User: A binder here has to satisfy the exposed backbone of the target's strands while fitting a surface where hydrophobic and charged side chains lie close together. The target is retinol binding protein 7, and the binder is a 90-residue miniprotein.

Target sequence: MAKLMKPQKVIQQNGDVFTIRTISSLRNYAIEFTVGKEFDEETKGVDNQKLKSLVTWDNGRLVCVQIGEKKNRGWVHWLEGDDLHLELTCEDQICKQVFKKVQETS

Starting binder: NKKIIYEVSTELKEIVKSLIENLKKKLDKLSEEDVKEFYELIEKAENSDEDEAKDILDYALYKLVYGGGEGNDKKGVKELIEILEEFLEN

Computed backbone of the complex, before any changes:
Amino acid sequence: MAKLMKPQKVIQQNGDVFTIRTISSLRNYAIEFTVGKEFDEETKGVDNQKLKSLVTWDNGRLVCVQIGEKKNRGWVHWLEGDDLHLELTCEDQICKQVFKKVQETS
Amino acid sequence: NKKIIYEVSTELKEIVKSLIENLKKKLDKLSEEDVKEFYELIEKAENSDEDEAKDILDYALYKLVYGGGEGNDKKGVKELIEILEEFLEN
């Protein structure tokens, strides 16, 4: 049995345009958005929901509201030094994660 | 044109605590099949080194946040919580 690939979060940014990828042996999911512009999101391979999503800046935090079948769905990404913090919410569920920067290119 | 790669650094105990907290909110929303899937993930993590256990349990937490909906295996969910609480003490 192959060893599981360690999860990575790959963030690409060009101005207000972001691509965020979550990659591991168990998950491969990506979104592309422009901050402030509503976009259609489909969570294929996650829970297969169709969402209307909007990402905005709030006090230096990147905040996403995801409107669809499940209530209170969204996320927040923010930085504390070189650490990236993520909080996911869906209904009454909360997942908090911390990531460490391992590579940066410009 | 900035690209940054991050890797998970959440501590194992924090992942386990989060699983417990979220399972308590889904006591009546997981089926016997859901419970079996989580049990298998936890068992695999218990038989893995710490880095692999983090990856497995982080995936389990992700599944829990978005999963479930219909089910009534409260006893099974309580058993999962007990296993995870024991895991924290070791």

How do they meet?

Reply: The binder's first strand pairs with two target segments, Pro7 to Gln13 and Val98 to Thr105. Its first helix reaches target Asp92 and Gln93, and its third lies across target Arg27, Val46, Leu88 and Cys95. All structures here are predicted, and every binding outcome is computed from them rather than measured.

User: With the starting binder as the parent sequence, do Lys2→Tyr and Val65→Ser improve recognition of the target?

Reply: No, predicted recognition worsens. Tyr2 keeps its backbone pairing with target Gln13 but trades a salt bridge to Glu104 for contact with Ser106. Ser65 only grazes target Gln93 and Cys95, where valine packs. Either loss could be responsible.

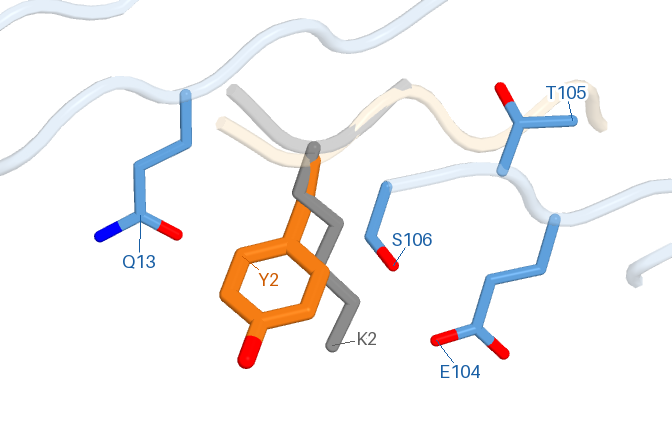
Binder Lys2→Tyr near target Gln13, Glu104 and Ser106, with the old side chain gray, the new one orange and target residues blue. These views use one predicted model apiece and draw its polar contacts as dashes; the description keeps to bonds found in a majority of the models.

User: Do Lys3→Arg and Glu7→Asp undermine what the parent sequence does well?

Reply: No, the mutant is predicted to keep pace. Arg3 still rests on target Val10 and Gln12, and Asp7 still hydrogen-bonds to target Gln8. Both changes preserve charge and backbone pairing.

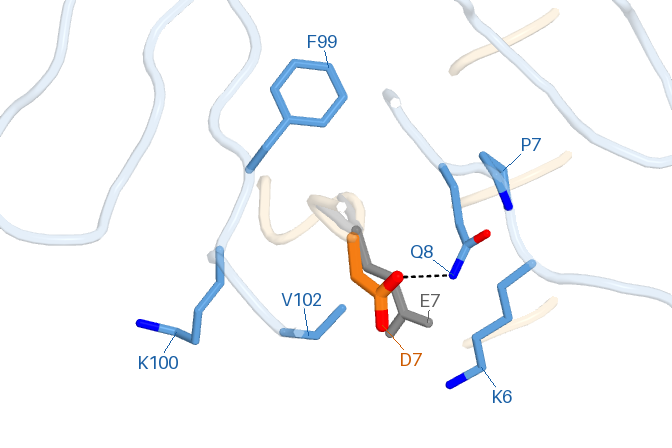
Binder Glu7→Asp beside target Gln8, Lys100 and Val102.

User: Are Asp58→Asn and Tyr66→Phe expected to enhance or reduce affinity?

Reply: They are expected to enhance it. Asn58 gives up a salt bridge to target Arg27 but keeps its hydrogen bond to Gln97. Phe66 retains tyrosine's contacts with target Val46, Asp47, Arg73 and Cys90 and adds Leu88. A ring without a hydroxyl may suit this partly hydrophobic patch, though neither change is tested alone. Both enter the parent sequence.

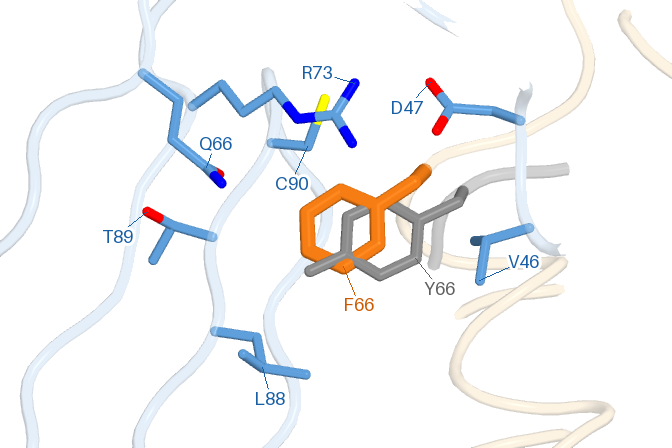
Binder Tyr66→Phe among target Val46, Asp47, Arg73, Leu88 and Cys90.

User: Do Lys25→Tyr, Asp49→Ser and Asp55→Glu confer better recognition?

Reply: No, modelled recognition is about the same. Tyr25 leaves target Asp92 to lie against Gln93. Glu55 stays on target Pro7 but loses hydrogen bonds to Ser24 and Ser25, while binder position 49 has no lasting contact either way. The parent sequence stays.

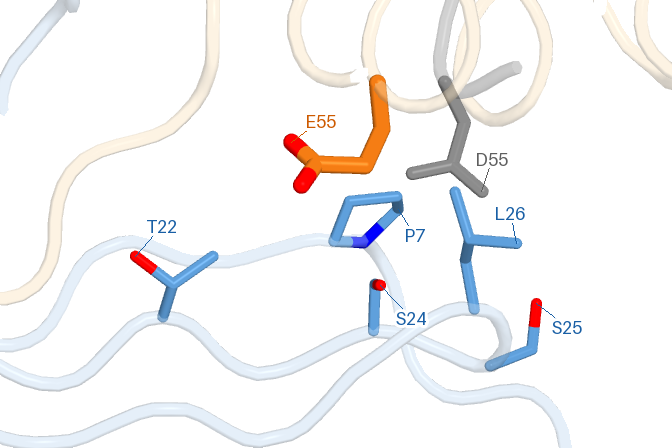
Binder Asp55→Glu near target Pro7, Ser24 and Ser25.

User: Does Tyr62→Glu undermine the existing interface?

Reply: No, it is predicted to build on it. Like tyrosine, glutamate touches target Leu88 and hydrogen-bonds to Gln97, but it also forms a salt bridge with Arg27. That charge pairing is the likely benefit, particularly as binder position 58 is now neutral. Glu62 is carried forward.

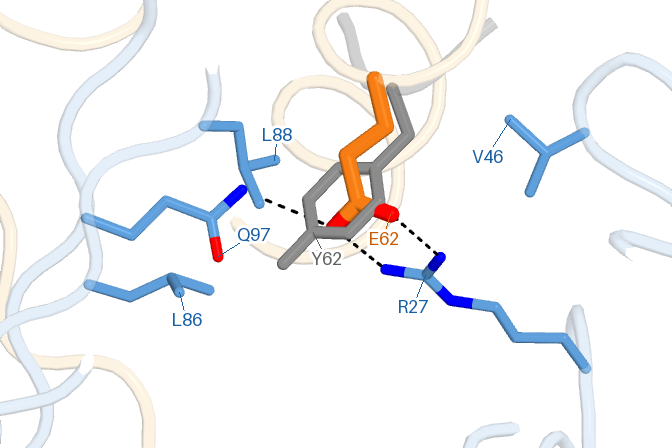
Binder Tyr62→Glu beside target Arg27, Leu88 and Gln97.

User: What is expected of affinity with Tyr6→Asp, Asp55→Glu and Glu62→Leu?

Reply: It is expected to fall. Asp6 keeps its backbone pairing but loses the ring's contact with target Ile11. Leu62 cannot pair with target Arg27 or hydrogen-bond to Gln97. Glu55 gains hydrogen bonds around target Ser25 and Leu26, so the other two changes are the likelier causes.

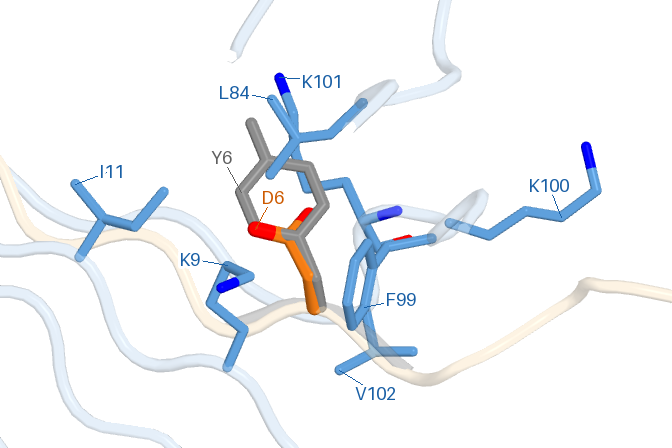
Binder Tyr6→Asp among target Ile11, Leu84, Phe99 and Lys101.

User: Is recognition improved by Ile4→Tyr, Lys63→Met and Gly67→Tyr?

Reply: No, it is predicted to be far worse. Tyr4 shifts its packing from target Lys101 to Ile11. Met63 cannot make lysine's hydrogen bonds to the backbone of target Gly45 and Val46. Tyr67 reaches target Val46 and Asp47 but loses glycine's backbone bond to Lys70, perhaps because the loop needs flexibility. Their individual costs cannot be separated.

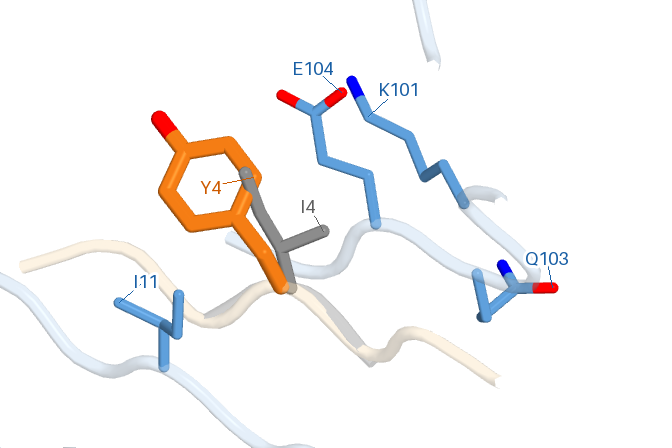
Binder Ile4→Tyr near target Ile11, Lys101 and Glu104.

User: Does Lys26→Leu compromise the parent sequence?

Reply: No, predicted binding holds level. Leucine keeps the contact with target Gln93 and removes a positive charge near target Lys70. That repulsion may be weak, or its relief may be offset by hydrogen bonds lost from binder Glu62 and Lys63. Lys26 remains.

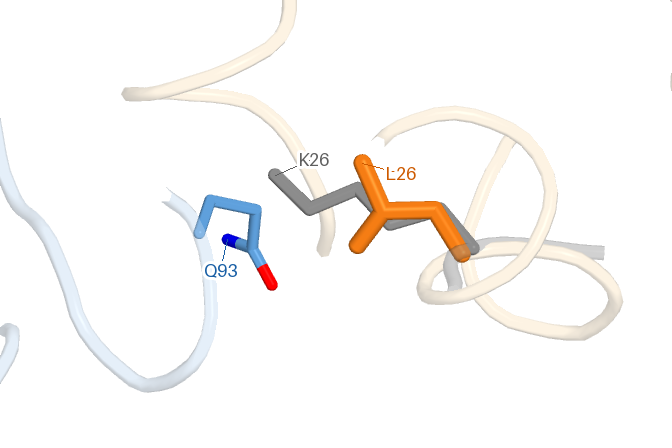
Binder Lys26→Leu beside target Gln93.

User: Would Leu61→Phe raise or lower affinity?

Reply: It is expected to do neither. Both side chains rest on target Cys95, and the larger ring finds no additional partner, so extra hydrophobic bulk seems to offer little here.

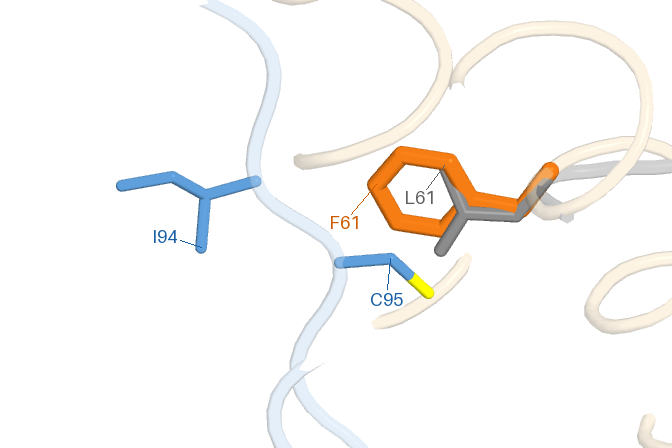
Binder Leu61→Phe near target Ile94 and Cys95.

User: Do Asn1→His and Ile4→Leu improve recognition?

Reply: No, predicted recognition is essentially unaffected. His1 settles against target Asn14, where asparagine hardly makes contact. Leu4, an isomer of isoleucine, preserves both the backbone pairing with target Ile11 and the packing on Lys101 and Glu104.

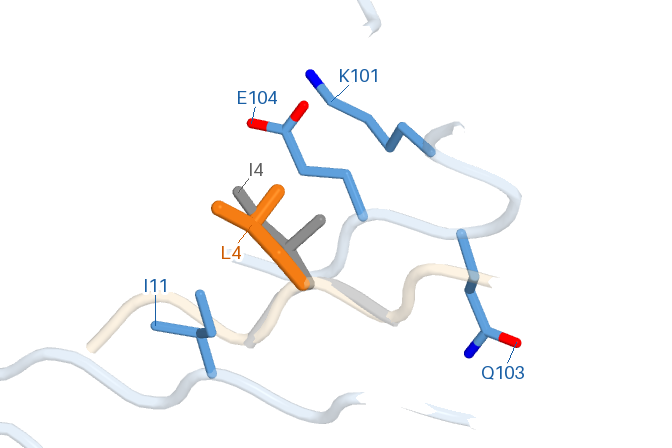
Binder Ile4→Leu near target Ile11, Lys101 and Glu104.

User: Do Glu7→Ile and Leu64→Lys undermine the interface?

Reply: No, the mutant keeps pace in the predictions. Ile7 loses contact with target Lys6 but packs against Lys100 and Val102, with its backbone bond intact. Lys64 adds hydrogen bonding to target Gln93, which leucine only brushes. There is no clear net gain, so neither is kept.

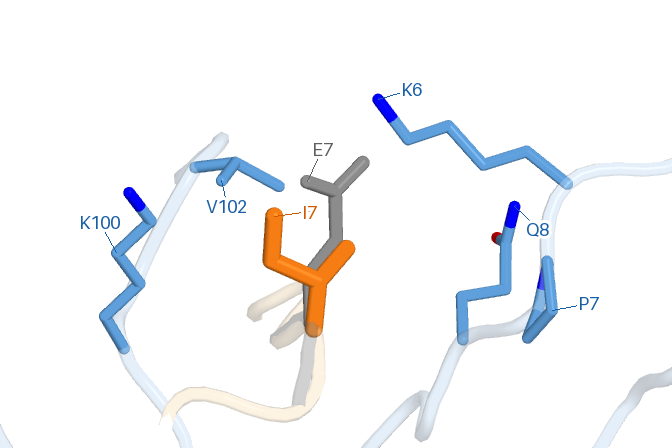
Binder Glu7→Ile near target Lys6, Lys100 and Val102.

User: Are Ile4→Val, Lys25→Ile and Val65→Pro likely to enhance or reduce affinity?

Reply: A large reduction is expected. Val4 keeps the same partners, Ile25 exchanges a hydrogen bond to the backbone of target Asp92 for packing, and Pro65 still touches target Gln93. Those contacts explain little. Proline lacks a backbone NH and may distort the end of the helix, which would fit nearby binder Lys63 loosening from target Val46 and binder Gly68 releasing target Lys70.

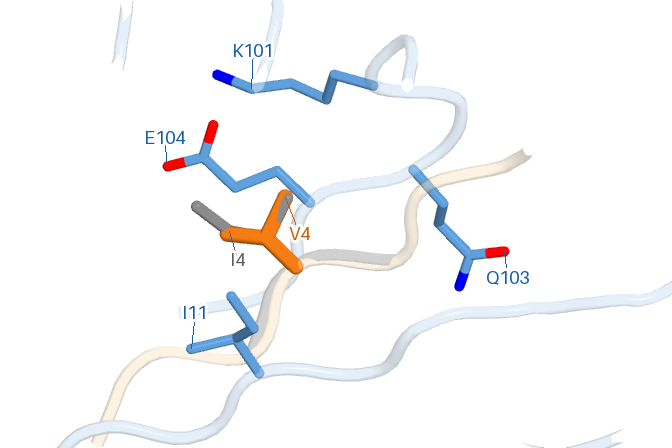
Binder Ile4→Val near target Ile11, Lys101 and Glu104.

User: Do Lys3→Ile, Leu61→Asn and Leu64→Val confer improved recognition?

Reply: Yes, predicted recognition improves. Ile3 keeps target Gln12 and Thr105 but loses Val10, Asn61 still lies on target Cys95, and Val64 remains almost clear of the target. These contacts do not account for the gain. Isoleucine's preference for strands may help, as may new hydrogen bonds between binder Asn22 and target Gln93. All three changes join the parent sequence.

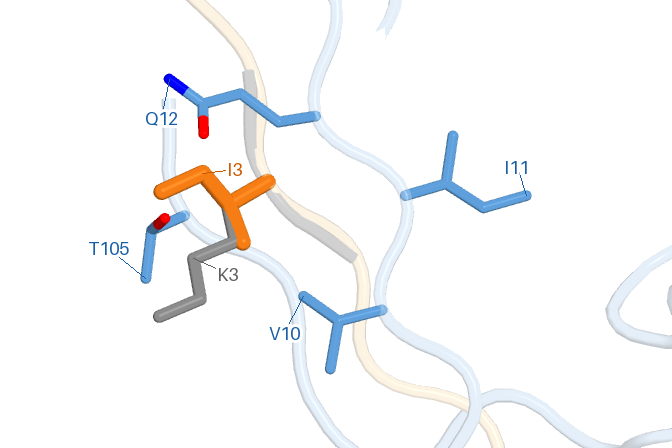
Binder Lys3→Ile beside target Val10, Gln12 and Thr105.

User: Do Ile5→Ala, Tyr6→Phe and Lys25→Ala undermine what it now does well?

Reply: No, modelled binding is comparable. Ala5 loses side-chain packing but keeps its backbone bonds to target Val102 and Gln103. Phe6 holds all of tyrosine's partners and adds target Leu79, suggesting the hydroxyl is dispensable. Ala25 drops the hydrogen bond to target Asp92. The parent sequence stands.

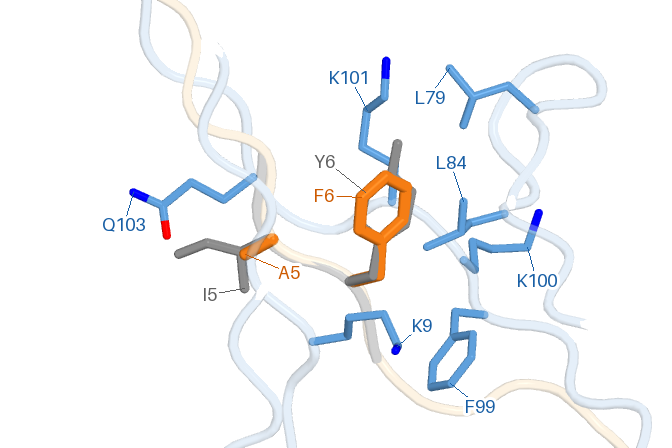
Binder Tyr6→Phe and Ile5→Ala near target Leu79, Leu84, Phe99 and Gln103.

User: Which way should affinity move with Ile3→Tyr, Asn22→Tyr and Val64→Ser?

Reply: It is expected to drop sharply. Tyr3 adds packing on target Val10 and Thr105, and Ser64 loses only a marginal contact. Tyr22, however, disengages, giving up asparagine's hydrogen bonds to target Gln93 and Ile94, while binder Lys25 and Lys26 lose theirs to target Asp92 and Gln93. Loosening of the first helix is a plausible cause, though no change is isolated.

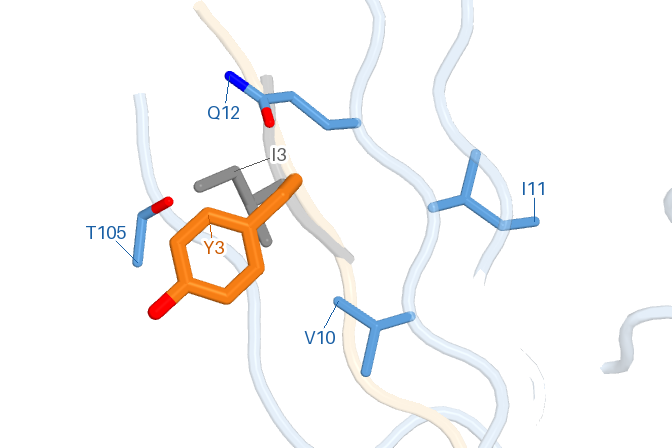
Binder Ile3→Tyr beside target Val10, Gln12 and Thr105.

User: Does Tyr6→Lys improve recognition?

Reply: No, predicted recognition worsens. Lysine keeps the backbone pairing and adds a hydrogen bond to the backbone of target Asp82, but no longer packs on target Lys9 or Ile11. A charged chain probably fills the hydrophobic space around target Leu84 and Phe99 less well than a ring. That fits both the tolerated phenylalanine and the poorer mutant carrying aspartate.

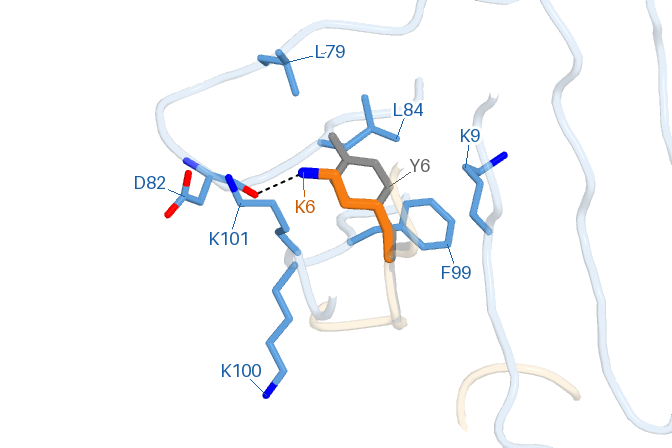
Binder Tyr6→Lys among target Lys9, Asp82, Leu84 and Phe99.

User: Which design is best overall?

Reply: The one carrying Lys3→Ile, Asp58→Asn, Leu61→Asn, Tyr62→Glu, Leu64→Val and Tyr66→Phe. It is predicted to bind far better than the starting binder, with a confidently modelled interface.

Final binder: NKIIIYEVSTELKEIVKSLIENLKKKLDKLSEEDVKEFYELIEKAENSDEDEAKDILNYANEKVVFGGGEGNDKKGVKELIEILEEFLEN

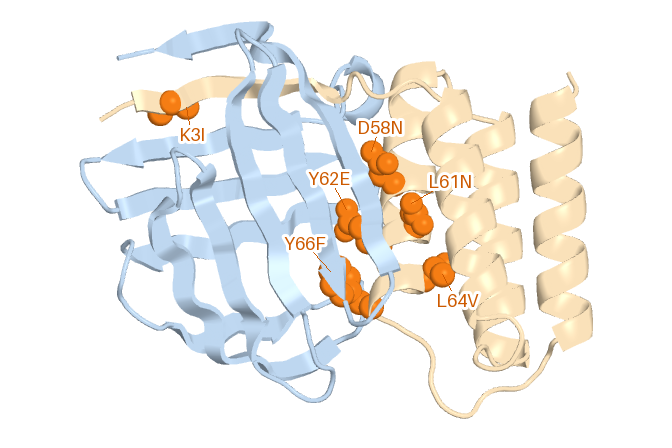
The whole final complex, with the target pale blue, the binder pale orange and side chains that differ from the start as orange spheres.

User: What does this target want from a binder?

Reply: The predictions favor a strand paired with both target segments, with an aromatic side chain at binder position 6 against target Ile11, Leu84 and Phe99. They also favor glutamate at binder position 62, opposite target Arg27. Changes made alone support both preferences.

Evidence from combined changes is less certain. In the binder, it favors phenylalanine at 66 for the patch around target Val46 and Leu88, asparagine at 22 for target Gln93 and Ile94, and lysine at 63 for the backbone of target Gly45 and Val46. It also supports keeping Lys2, isoleucine or leucine at 4, Val65 and Gly67. Binder positions 7, 25, 26 and 61 appear tolerant.

The predictions argue against a charge at binder position 6 and, more tentatively, against proline or serine at 65, leucine at 62, and bulky rings at 22 or 67.